# Reading a minibinder interface with an abasic site processing protein

Target, the abasic site processing protein from Alphaproteobacteria: MCGRFAVTLPPAAMAQLFRAAPANDLPPVPNYNVCPTTQIHVVQEAEGRRLVAMRWGFIPHWYKTPGDGPLLINARAETIAEKPAFRVASRARRCLIPAAGFYEWTKDAAGNRLPWYISRSDGDPLVMAGVWQDWEHDGATLRTCAIVTCGANTPMTRIHHRMPVVLETRDWGKWLGEEGHGAATLMVPAPDAALRFHRVATTVNSNRASGPELIDEVIETP

Starting minibinder, 86 residues: DLKVKDLKTPEDVEEYIASFISPFHNNLLREIKKKREKAGRPFTLDEVVITVGEYLILAHNDFEDLLEILEKFGYEIINTKVIKTR

Predicted structure:
Amino acid sequence: MCGRFAVTLPPAAMAQLFRAAPANDLPPVPNYNVCPTTQIHVVQEAEGRRLVAMRWGFIPHWYKTPGDGPLLINARAETIAEKPAFRVASRARRCLIPAAGFYEWTKDAAGNRLPWYISRSDGDPLVMAGVWQDWEHDGATLRTCAIVTCGANTPMTRIHHRMPVVLETRDWGKWLGEEGHGAATLMVPAPDAALRFHRVATTVNSNRASGPELIDEVIETP
Amino acid sequence: DLKVKDLKTPEDVEEYIASFISPFHNNLLREIKKKREKAGRPFTLDEVVITVGEYLILAHNDFEDLLEILEKFGYEIINTKVIKTR
């Protein structure tokens, strides 16, 4: 499951890449340790593409407060169209969540959590499929989102059995709803060769860690 | 510095979850606390572990360190239910 990621592409470059109109209050970049419940960069289609900030943590409309139930940072592709929290969003409120790459953890024989950084093999931005929902309480609106996940491809199973749905540039329009039907067909694992992986320092295990060294490859002694 | 192999009590499980210092794990601790308060009595180890499993189901999440708690105490998630298998 994707629960941490990095964003390094400057907002002006994101806006150009997605051909999206940027909002004024975008989160700071770079951020090498993007955590749940923080504001993240999201591309949505609303009378044109817009680059906006949303809370990473989808809030179903029936929650009375943001903490009124489980924290929903991911939506499983296999059930997204059926679950009450996500089914309308999966049809009507799809979005793109850009990253430089994401983190996942393995365990060693002693039970220590060992972080990996996963990014595109070609070095391009890793664009995850998302869903979003406005949550309204006492006349205020909070924009919220979740990352869509699927079963891991073969190389990723070495690290974790789930992965984010990664979208290729040619598929962004279909996922955003610009190109008619068929978004459900995009909720599949990336091709086996699409991702690269390296170990990083355990510093990123802390949600408080920061800095560009968090994605530096570490060399483990046998 | 608790590891899953060393967990024995409800307090050990909650301390382990807290050690991740993350919004996801903190939300789970809050859910455990809410259920314990509703019950009006201390939770058993089984009740804490079941709550962890139910949270993973409702959160649509397969967080490895939390799944390992279930495994240690003989629980699995089968067909969207938390089942004791040993």

The target site combines nonpolar surfaces at Met1, Pro70, Leu71 and Phe86 with polar residues such as Asn74 and His161, and the basic side chains of Arg76, Lys83, Lys107, Arg113 and Arg162.

All structures and binding outcomes here are computed predictions, with no affinity measurements behind them. Each design is made from, and compared with, the best so far, called the template. Mutations always refer to the binder.

## p.Phe63Asn

What happens when an aromatic loop residue becomes a small amide?

Prediction: Binding is predicted to be far stronger. The starting binder cannot be placed reliably on the target, whereas this design docks with Asn63 against target Met1. A smaller, polar residue may suit the loop better, though there are no earlier contacts to compare. This design becomes the template.

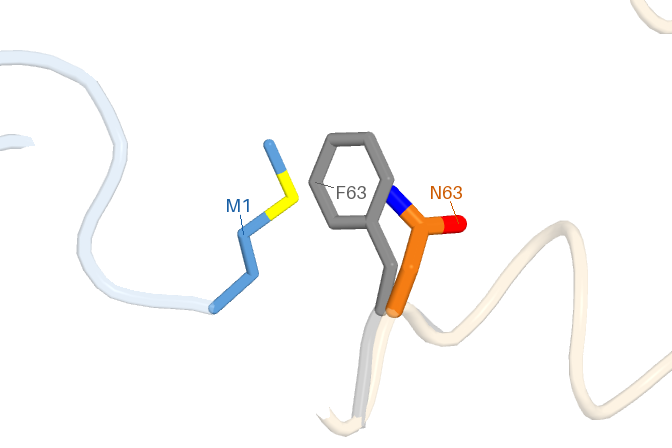
Close-up of p.Phe63Asn with target Met1, showing the old side chain in gray, the new in orange and the target in blue. In every panel, a dashed line is a polar contact in that particular model; the text follows the consensus of the predictions, so the two can differ.

## p.Asn61Asp/p.Asn63Asp

How does the loop respond when both asparagines become acids?

Prediction: Far weaker binding is expected, and the template stays. Both positions still touch target Met1, but residue 61 loses its hydrogen bond to target Asn74. Aspartate's charge or its lack of a side-chain donor could be responsible, and the two mutations cannot be separated here.

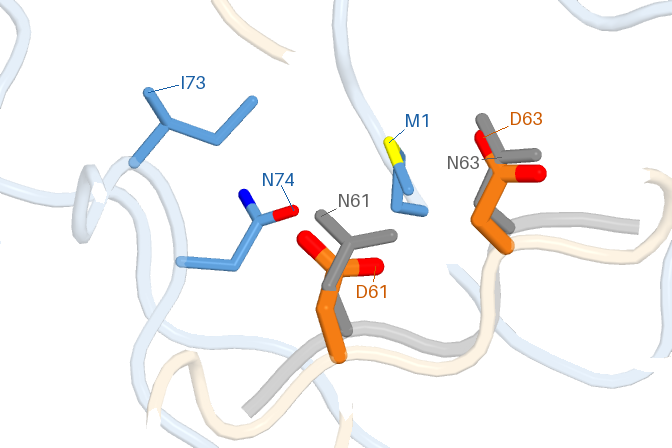
The p.Asn61Asp/p.Asn63Asp pair with target Met1, Ile73 and Asn74.

## p.Phe24Tyr

What does a hydroxyl do on this ring in helix 2?

Prediction: Predicted binding is weaker, so Phe24 stays. Phenylalanine rests against target Met1 and Leu71, while tyrosine keeps only Met1. Although binder Pro23 gains contact with target Pro36, the hydroxyl seems ill suited to this nonpolar patch.

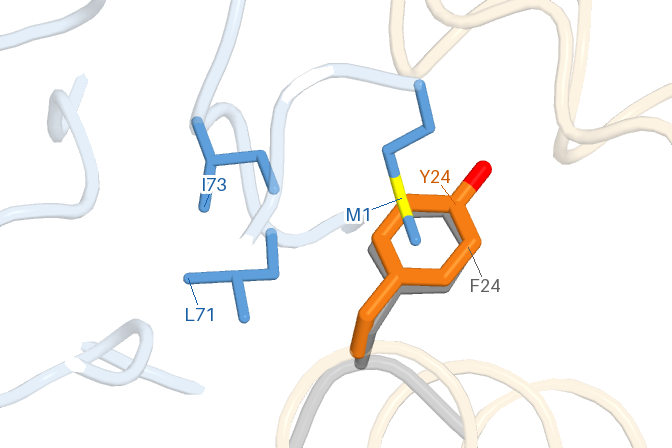
Target Met1, Leu71 and Ile73 around p.Phe24Tyr.

## p.Asn61Phe

What if loop position 61 carries an aromatic ring?

Prediction: Modelled binding is far weaker, and Asn61 is retained. The ring keeps target Met1 and reaches Ile73, but forfeits the Asn74 hydrogen bond, while binder Phe24 and Asn63 lose contact with Met1. Aspartate also loses that bond, suggesting that the amide matters here.

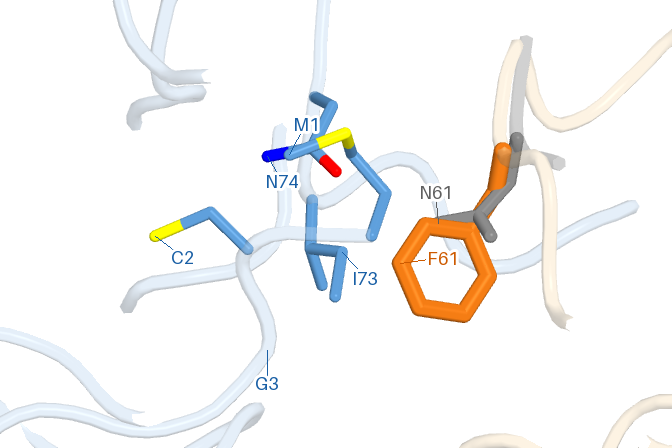
A view of p.Asn61Phe with target Met1, Ile73 and Asn74.

## p.Asp62Arg

What follows from reversing the charge at the next loop position?

Prediction: Computed binding becomes far weaker, so Asp62 stays. Aspartate forms a salt bridge with target Arg76, hydrogen-bonds to His161 and lies against His161 and Arg162. With arginine, no dependable binding arrangement emerges, plausibly because a long cation is repelled by these basic neighbors.

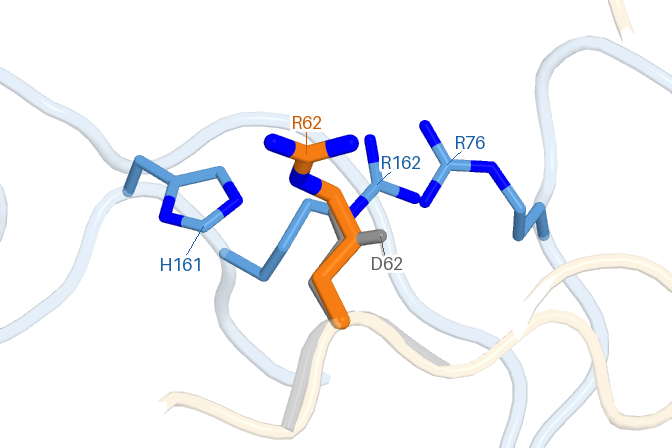
The p.Asp62Arg variant laid onto the template's pose, with target Arg76, His161 and Arg162.

## p.Thr80Asp

How does an acid fare in the loop near the binder's C terminus?

Prediction: Predicted binding is far stronger. Thr80 has no lasting target contact, but Asp80 forms a salt bridge with target Lys83, and binder Asp62 gains one with target Arg162. Better charge pairing probably explains the gain. Asp80 joins Asn63 in the template.

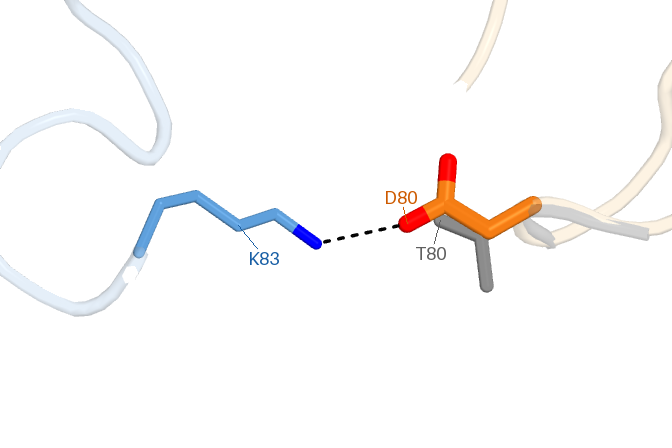
Target Lys83 beside p.Thr80Asp.

## p.Asn27Ser

Does shortening a polar side chain in helix 2 matter?

Prediction: Expected binding is about the same, and the template keeps Asn27. Asparagine hydrogen-bonds to the backbone of target Gly69 and Leu71 and nestles against Pro70 and Leu71. Serine retains only the Leu71 hydrogen bond, which may be enough.

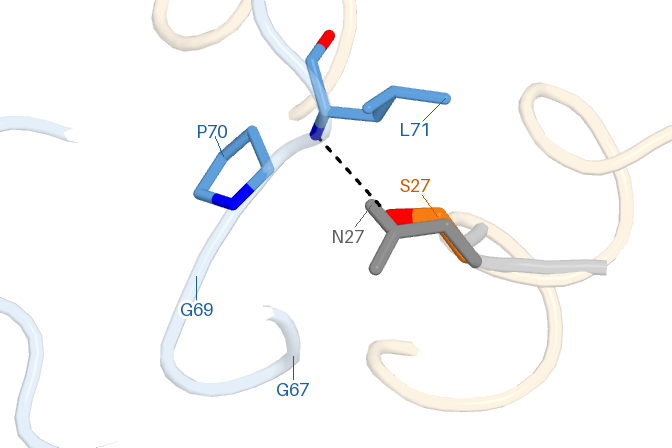
A view of p.Asn27Ser with target Gly69, Pro70 and Leu71.

## p.Leu58Arg/p.His60Ile

What comes of adding a charge to helix 3 and a branched hydrocarbon to the following loop?

Prediction: The pair gives far weaker modelled binding and is dropped. Position 58 still touches target Pro70, and position 60 still meets Arg76, Lys83 and Phe86. Elsewhere, binder Glu31 loses target Gly69, and binder Tyr55 loses its hydrogen bond to the target Leu71 backbone. The harm may be indirect, and neither mutation can be singled out.

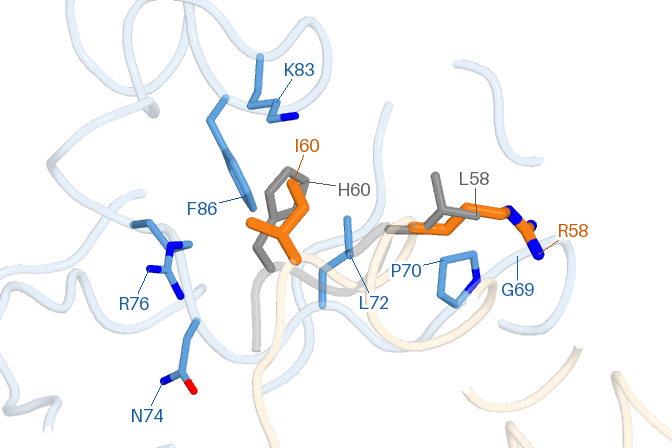
The p.Leu58Arg/p.His60Ile pair with target Pro70, Arg76, Lys83 and Phe86.

## p.Glu31Phe/p.Glu64Lys

What if glutamates in helices 2 and 4 become aromatic and basic, respectively?

Prediction: Stronger binding is predicted, and both mutations enter the template. Residue 31 shifts from target Gly69 to Pro70, whose ring is a natural partner for an aromatic face. Residue 64 keeps target His160 and, as lysine, donates hydrogen bonds to the backbone of Trp105 and Ile159. Either mutation or both could account for the gain, which comes despite binder Phe24 losing target Met1.

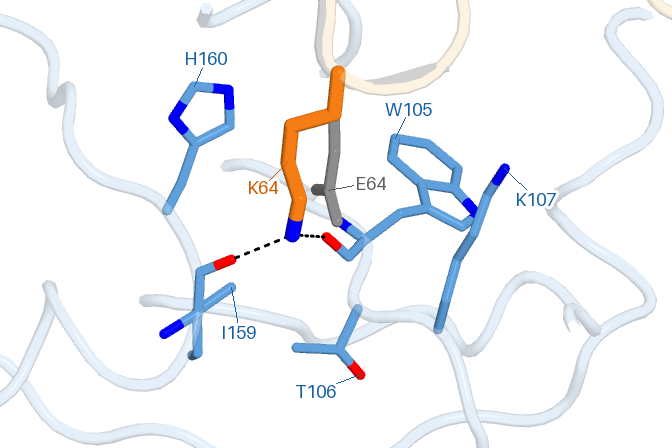
Close-up of p.Glu64Lys with target Trp105, Ile159 and His160.

## p.Phe31Tyr

How does the new ring in helix 2 take a hydroxyl?

Prediction: Computed binding is essentially unchanged, and Phe31 stays. Both rings lie against target Pro70, so their shared aromatic face appears to supply the contact.

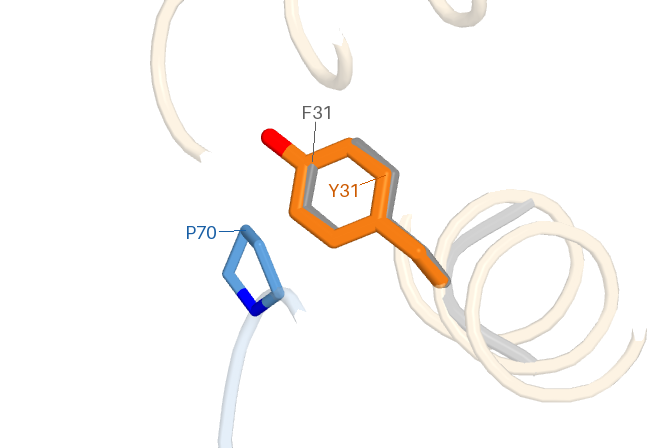
Target Pro70 beside p.Phe31Tyr.

## p.His60Asn

What happens when this loop histidine becomes an amide?

Prediction: Predicted binding weakens, so His60 remains. In the current template, histidine contacts target Lys83 and Phe86, whereas asparagine contacts Arg76 and Phe86. Hydrogen bonds also disappear between the binder Asn61 backbone and target Arg76, and between binder Asp62 and target His161. The ring may help position the loop.

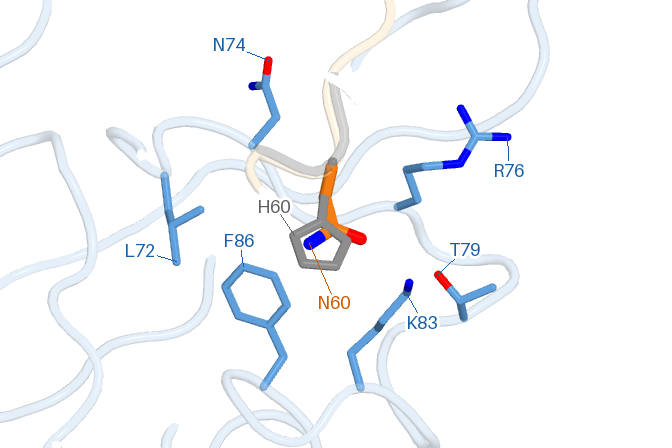
A view of p.His60Asn with target Arg76, Lys83 and Phe86.

## p.Asp65Met

What does a flexible, nonpolar chain do in place of an acid in helix 4?

Prediction: Binding is expected to be far weaker, and Asp65 stays. Its salt bridges with target Lys107 and Arg113 give way to simple packing, which apparently cannot replace charge pairing. Binder Tyr16 and Asp62 also lose hydrogen bonds to target Lys107 and His161, respectively, and binder Lys64 loses target His160.

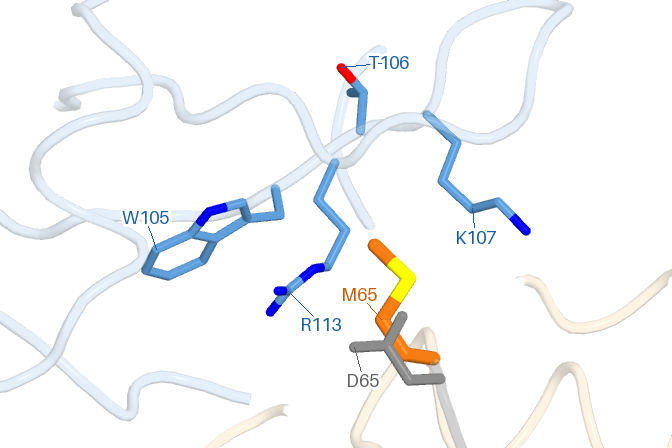
Target Lys107 and Arg113 around p.Asp65Met.

## p.Tyr55Ser

What if this helix 3 residue keeps a hydroxyl but has no ring?

Prediction: Modelled binding is far weaker, leaving Tyr55 in place. Tyrosine leans on target Pro70 and hydrogen-bonds to the Leu71 backbone. Serine merely grazes Pro70 and is probably too short to make that bond. Binder His60 gains contacts with target Ala75 and Arg76, but binder Asn61 and Asp62 lose hydrogen bonds.

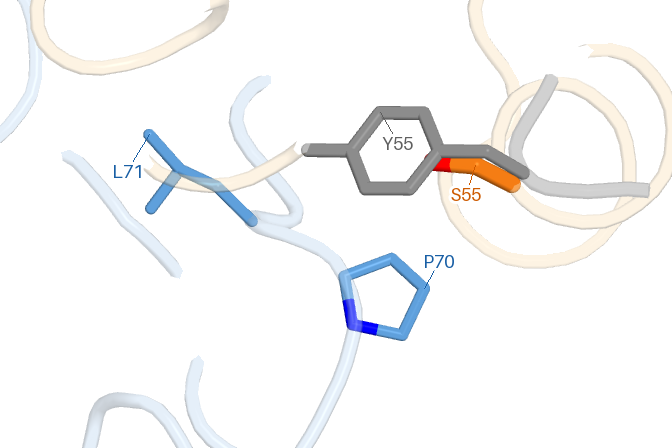
Close-up of p.Tyr55Ser with target Pro70 and Leu71.

## p.Asn27Leu

Back in helix 2, how does a hydrocarbon compare with an amide of similar size?

Prediction: Weaker binding is computed, so Asn27 stays. Leucine touches target Gly67 and Leu71 but loses Pro70 and the hydrogen bonds to the Gly69 and Leu71 backbone. Since serine is tolerated, hydrogen bonding seems more important here than bulk.

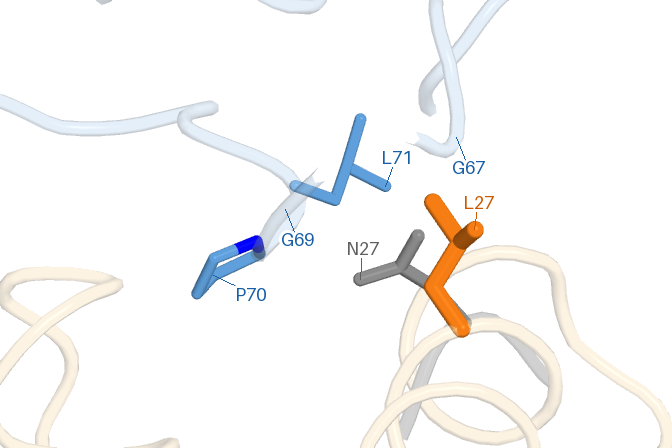
Target Gly67, Gly69, Pro70 and Leu71 around p.Asn27Leu.

## p.Pro23Gln

Does it matter if a rigid proline in helix 2 becomes glutamine?

Prediction: Predicted binding holds about level, and Pro23 is kept. Both residues touch target Thr37. Binder Asn61 loses target Met1 and binder Asp62 loses target His161, so the contacts do not fully explain the tie.

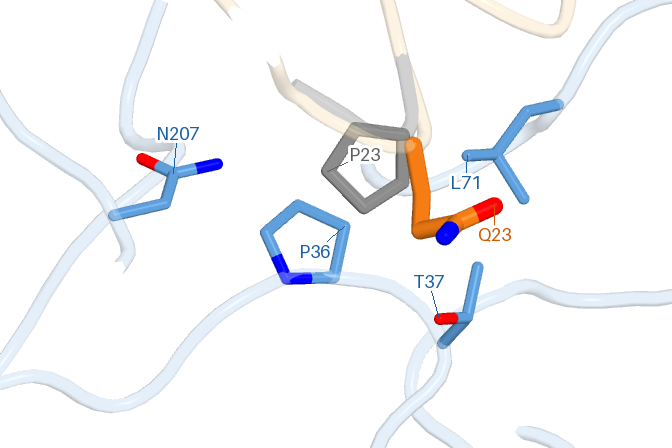
A view of p.Pro23Gln with target Pro36, Thr37, Leu71 and Asn207.

## What the target asks of a binder

The best design overall carries p.Glu31Phe/p.Phe63Asn/p.Glu64Lys/p.Thr80Asp, with a confidently modelled interface and far stronger predicted binding than the start.

Its sequence: DLKVKDLKTPEDVEEYIASFISPFHNNLLRFIKKKREKAGRPFTLDEVVITVGEYLILAHNDNKDLLEILEKFGYEIINDKVIKTR

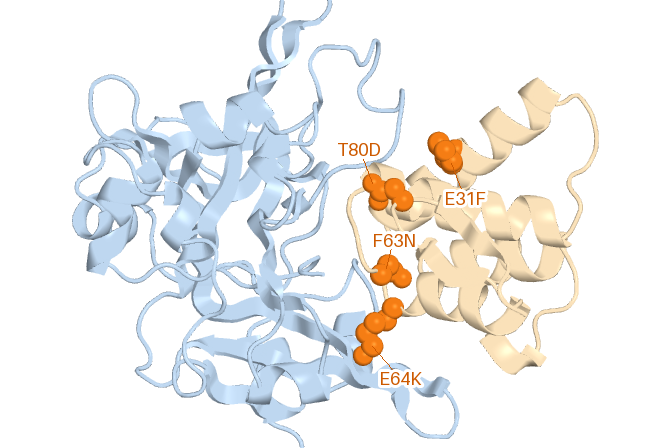
The whole final complex, with the target pale blue, the binder pale orange and side chains that differ from the start as orange spheres.

The predictions favor binder acids facing the target's basic residues: Asp62 at Arg76 and Arg162, Asp65 at Lys107 and Arg113, and Asp80 at Lys83. Around Asp62, they favor histidine at 60 and asparagine at 61 and 63.

Against target Pro70 and Leu71, they favor binder Phe24, the long reach of Tyr55 and a hydrogen-bonding asparagine or serine at 27. Phe31 and Lys64 are supported as a pair, with tyrosine serving about as well at 31. Position 23 accepts proline or glutamine.

The changes to avoid, by these predictions, are reversing the charge at 62, removing it at 65, placing phenylalanine at 61 or 63, shrinking 55 or 60, making 27 nonpolar and adding a hydroxyl at 24. The combinations p.Asn61Asp/p.Asn63Asp and p.Leu58Arg/p.His60Ile are also disfavored.